Engineer: How does a helical binder grip a site made mostly of loops, where greasy side chains lie beside charged and polar groups? The target is a DUF59 domain-containing protein from a Thermoplasmata archaeon: MSEDVSSPPAAPASAAPPVPADSPGVTGQGGAYAEREANLLAELKKIYDPEIPMNIVDLGLIYGFDWTGDDVVLRMTLTAPGCPVAGILADEIKAALEKVPGVHSAKVDMIWEPPWTPERMSDFAKRQFGYA

The starting minibinder has 73 residues: SNSSSIDKKKIRRLLKTLRSMLKEVEKNGDPDKVEKAKKEYKSLKKESKDSDSPEILRALMRFYIRLWELANQ

Here is the predicted structure of the unmutated complex.
Amino acid sequence: MSEDVSSPPAAPASAAPPVPADSPGVTGQGGAYAEREANLLAELKKIYDPEIPMNIVDLGLIYGFDWTGDDVVLRMTLTAPGCPVAGILADEIKAALEKVPGVHSAKVDMIWEPPWTPERMSDFAKRQFGYA
Amino acid sequence: SNSSSIDKKKIRRLLKTLRSMLKEVEKNGDPDKVEKAKKEYKSLKKESKDSDSPEILRALMRFYIRLWELANQ
């Protein structure tokens, strides 16, 4: 086992989100984090966009998770920059993620590149909105 | 087999968002596309007052996507 690196080369998920094919578009670290990441996504699915009546996971706003020990950073976006309640949403998300077992702290990293497009929506959301 | 009654609050909120998006598109959009969008907004708003079916929510969300595309072209 290599111990010469304190963290794997996947520390920041600065790589672009997955290509906008029919994938869910969320990049996680996997491995020992996979169960926790599934639980985080389940909590996020309960949270709705403040303007669009769809949860933030199905809307394609979640880009990925970055872990340091039990501390997680959620990378996410919004459908348009300048949402006046973006901070309130981020606080709600932080509180929800911190309730998940195995999460010591959560932080929301609101990112704008690459920008959101309708192609990031799940197949379910695309059907609900009539987007091919 | 769907309950339609729970969507009135969602419809009202979405109509407010669509009106705001339409105002932004009016500032710089193609006049013909803007005029068509304004007519569509008025029609959907009227239909949403006469119906609470899941079909109206779907139509409003399709309109959202079209306005988003217009605003981001």

Analyst: It has to cover nonpolar surface without leaving buried polar groups unpaired. All structures and binding effects here are computational predictions, not experimental measurements.

Engineer: Assess whether R58Y with Y64R, both in helix 3, damages binding.

Analyst: It doesn't; predicted binding is stable. Y58 reaches target P53 and F129, whereas R58 only grazes Q128. R64 keeps tyrosine's contacts and adds a salt bridge to target E51. Packing lost by binder K10, T17 and R62 may offset those gains. The start remains the parent sequence, on which the next step builds.

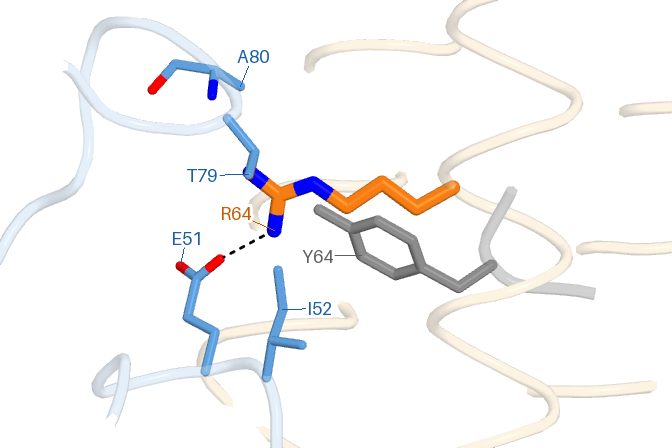
Y64R near target E51, I52, T79 and A80, with the old side chain gray, the new orange and target residues blue. These views use one predicted model apiece and draw its polar contacts as dashes; the discussion ignores those that don't recur across predictions.

Engineer: I'm considering ordering T17N with R62P. Better or worse?

Analyst: Worse; predicted binding drops, so neither stays. In the parent sequence, T17 touches target E51, and R62 touches F129 and G130. The variant cannot be placed reliably; proline may disrupt helix 3.

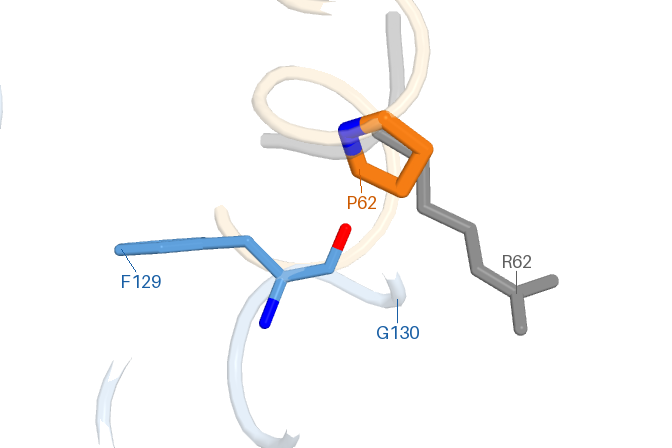
R62P with target F129 and G130.

Engineer: Should I expect S20R, in helix 1, to change binding?

Analyst: Yes, for the better, in the prediction. Serine has no lasting target contact, while the longer, positive arginine forms a salt bridge with target E51, the likely source of the gain. R20 is carried forward.

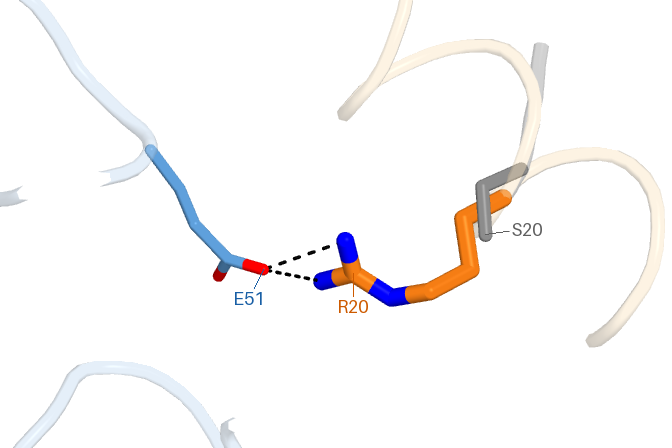
S20R with target E51.

Engineer: Is W68L, in helix 3, a poorer binder?

Analyst: Yes, predicted to be poorer. Tryptophan lies against target W116, T117 and P118 and hydrogen-bonds to the T79 backbone. Leucine reaches only A80 and W116 and cannot donate that bond. Extra packing by binder M61 and Y64 apparently fails to compensate, and W68 stays.

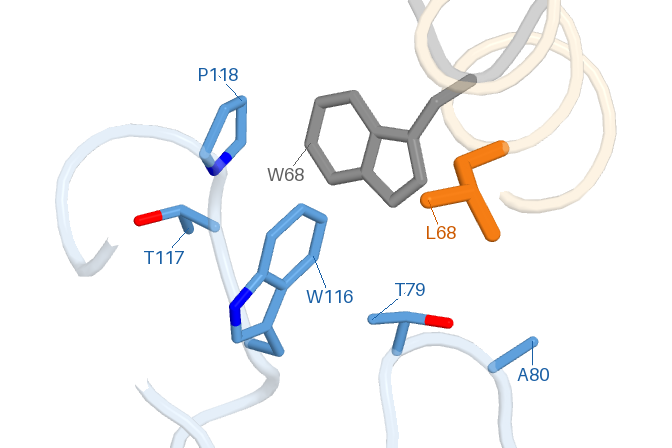
W68L with target T79, A80, W116, T117 and P118.

Engineer: Does Y64F with I65E damage binding?

Analyst: It does; predicted binding suffers badly, and both are dropped. Y64 touches target I52 and hydrogen-bonds to T79, while I65 sits against P118, F129 and Y131. A charge on that nonpolar patch may be costly, but the variant has no dependable pose and neither substitution is isolated.

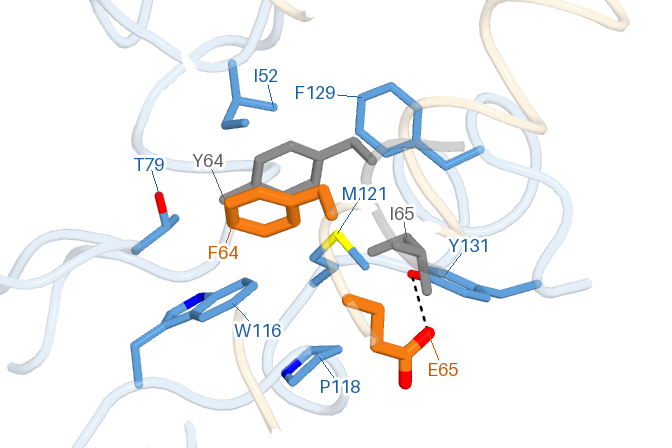
Y64F and I65E with target I52, T79, P118, F129 and Y131.

Engineer: Would V25L with R62K bind better or worse?

Analyst: Better; modelled binding improves, and both join the parent sequence. Position 25, in helix 1, stays off the interface. K62 keeps arginine's contact with target G130 but loses F129, and binder W68 loses its hydrogen bond. The contacts don't explain the gain.

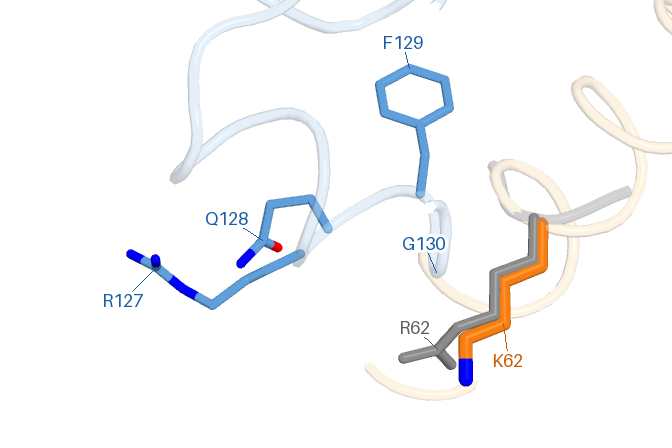
R62K with target Q128, F129 and G130.

Engineer: Will P54D with Y64F leave binding intact or change it?

Analyst: Change it, with a predicted improvement, so both are kept. F64 gives up the hydrogen bond to target T79 but nestles against T79 and W116 as well as I52 and F129. Position 54 has no steady contact either way, though aspartate may suit the start of helix 3. Either could contribute, and the earlier Y64F setback now points more toward I65E.

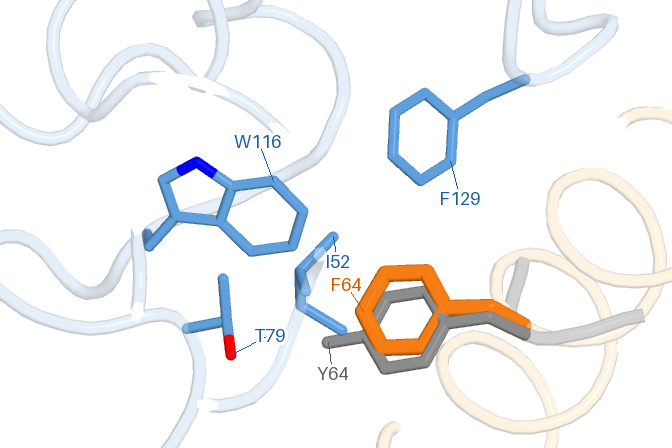
Y64F with target I52, T79, W116 and F129.

Engineer: Is K10R with I65L poorer than the parent sequence?

Analyst: Yes, a poorer binder by prediction, so neither stays. In helix 1, R10 adds target Y48 to lysine's P53 contact. L65 keeps target P118 and Y131 but loses F129, as does binder F64. Despite new contacts elsewhere, leucine's branching may fit this patch less well.

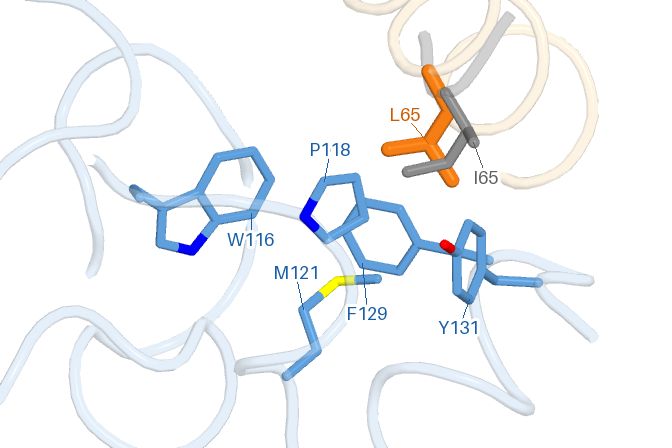
I65L with target P118, F129 and Y131.

Engineer: Assess whether L14F with L44N harms binding.

Analyst: It doesn't; computed binding improves, and both carry forward. In helix 1, L14 touches only target P53, while F14 spans I52 and P53. Binder L57 also gains P53, though T17 loses a hydrogen bond to the target E51 backbone. Broader nonpolar coverage plausibly helps, but N44, off the interface in helix 2, may contribute.

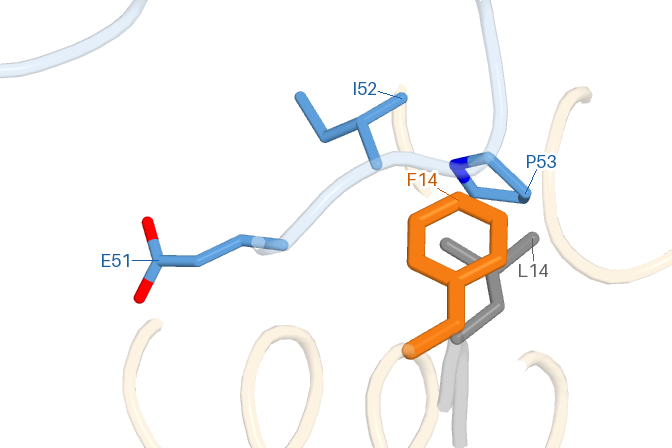
L14F with target E51, I52 and P53.

Engineer: If I order F14H with R58A, do I get better or worse binding?

Analyst: Far worse, as predicted here; the parent sequence stands. H14 still touches target I52 and P53, and position 58 still only brushes Q128, so the contacts leave the drop unexplained. Histidine's polarity may suit that greasy spot poorly.

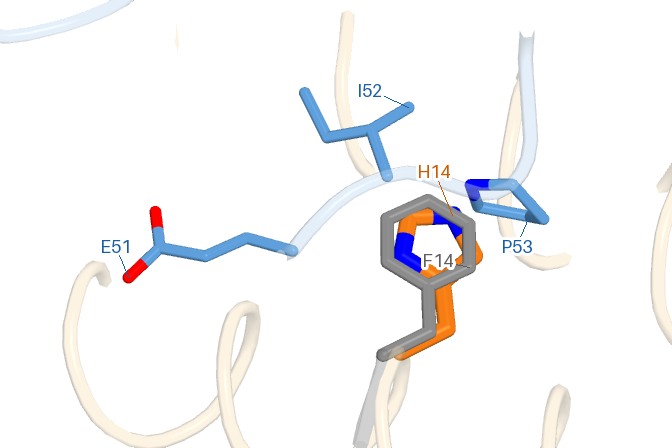
F14H with target E51, I52 and P53.

Engineer: Should I expect F14Y with E69L to change binding?

Analyst: Yes, expect it to be much worse; both are dropped. F14 covers target I52 and P53, while E69, in helix 3, skims Y131. No reliable pose emerges, so a penalty for burying tyrosine's hydroxyl is only a guess.

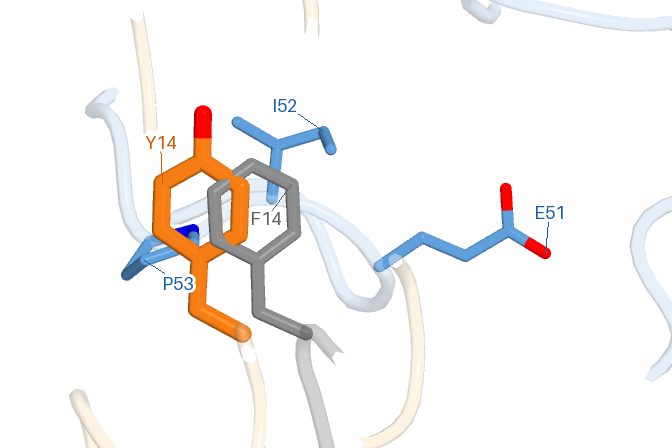
F14Y with target E51, I52 and P53.

Engineer: Is I6E a poorer binder?

Analyst: No, it is predicted to be equivalent. Neither side chain at this helix 1 position steadily touches the target, which probably explains the tolerance. I6 stays.

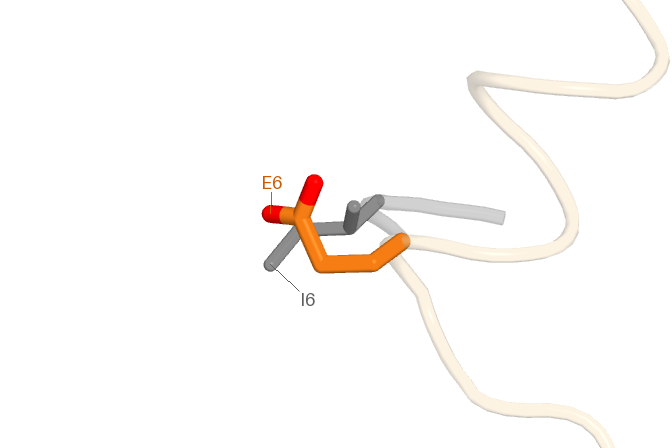
I6E, with no target residue close enough to draw.

Engineer: Does K10R with T17S damage binding?

Analyst: It doesn't; modelled binding holds steady. R10 again adds target Y48, and S17 keeps threonine's contact with target E51. Neither is adopted, but this step suggests I65L drove the earlier loss alongside K10R.

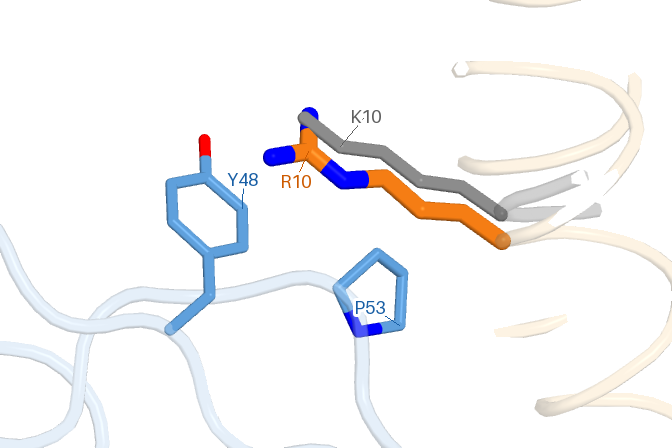
K10R with target Y48 and P53.

Engineer: Is R13I with R58E a better or worse variant to order?

Analyst: Neither; predicted binding is about the same, and the parent sequence stands. In helix 1, R13 grazes target P50 and E51, while I13 rests against E51. Position 58 still hardly reaches target Q128 after the charge reversal. Both positions seem peripheral.

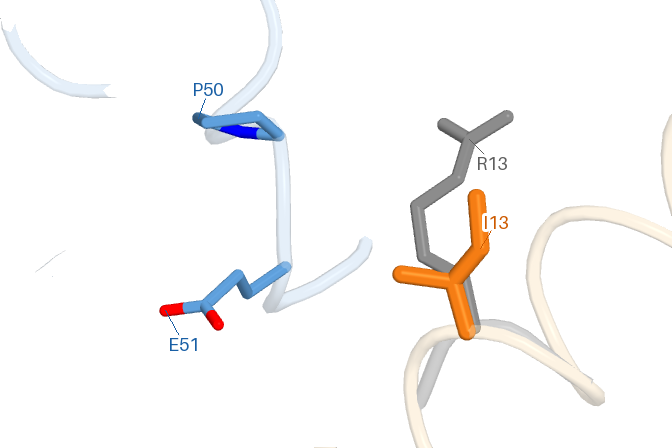
R13I with target P50 and E51.

Engineer: Will F14W with L57Y leave binding intact?

Analyst: No, predicted binding falls sharply, so neither is kept. W14 retains target I52 and P53. Y57, in helix 3, keeps P53 and adds a hydrogen bond to its backbone, but binder M61 loses P53. The larger rings may crowd this loop.

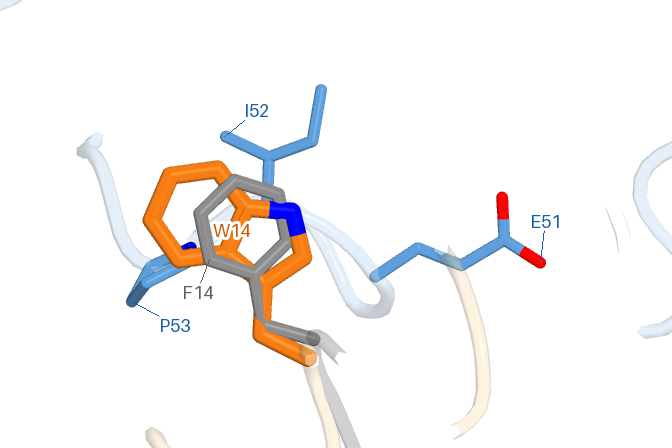
F14W with target E51, I52 and P53.

Engineer: Is M61I with F64L a poorer binder?

Analyst: Yes, far poorer in the prediction, and both are dropped. M61 spans target P53, Q128 and F129, while F64 meets I52, T79, W116 and F129. The variant has no trustworthy pose; perhaps branched side chains cannot replace methionine's flexible reach and phenylalanine's broad face.

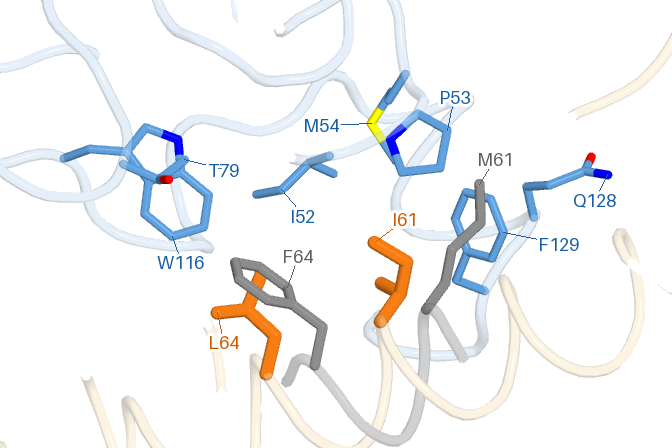
M61I and F64L with target I52, P53, T79, W116, Q128 and F129.

Engineer: Assess whether R13E with I65E damages binding.

Analyst: It does; computed binding suffers greatly, and neither stays. Position 13 loses its faint contacts. E65 keeps target P118 and Y131, even hydrogen-bonding to Y131, but loses F129. The binder shifts, and its M61 and K62 shed contacts. Both steps containing I65E fare badly, suggesting this patch resists charge.

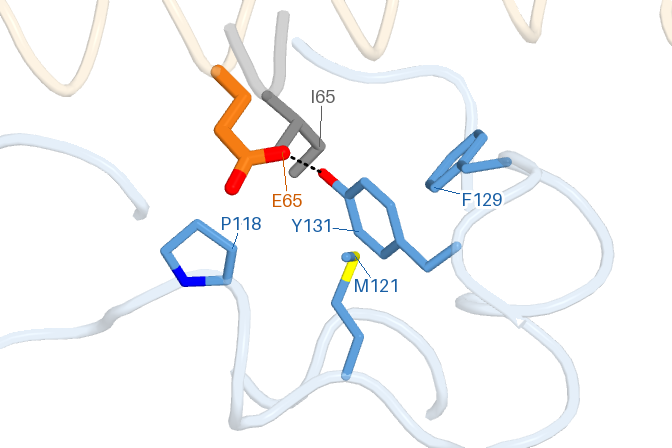
I65E with target P118, M121, F129 and Y131.

Engineer: Which design is best overall?

Analyst: The one carrying L14F, S20R, V25L, L44N, P54D, R62K and Y64F, predicted to bind far better than the start, with a confidently modelled interface: SNSSSIDKKKIRRFLKTLRRMLKELEKNGDPDKVEKAKKEYKSNKKESKDSDSDEILRALMKFFIRLWELANQ

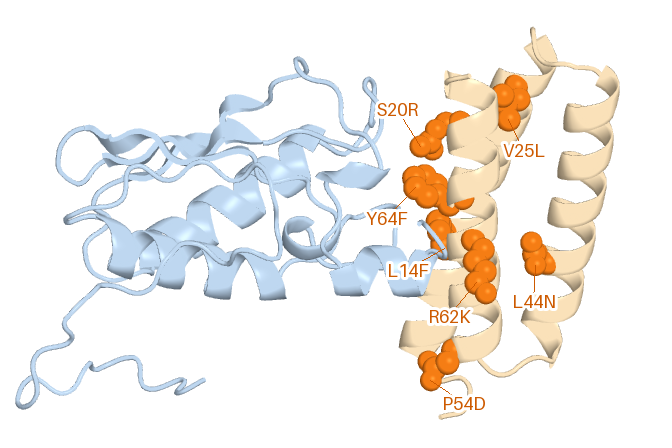
The final complex, with the target pale blue, the binder pale orange and side chains that differ from the start as orange spheres.

Engineer: What does this target want from a binder?

Analyst: The predictions favor a closely fitted nonpolar face with a positive charge beside it. On helix 1, that means F14 over target I52 and P53, and R20 paired with target E51. On helix 3, flexible M61, aromatic F64 and branched I65 surround target F129, while the large W68 ring covers target W116 through P118.

Single substitutions support R20 and W68; the other preferences are inferred from pairs. The predictions disfavor variants with a more polar or larger ring at binder position 14, glutamate or leucine at 65, leucine at 64 or 68, isoleucine at 61, or proline at 62. Added contacts alone do not ensure better predicted binding: shape and polarity appear to matter more.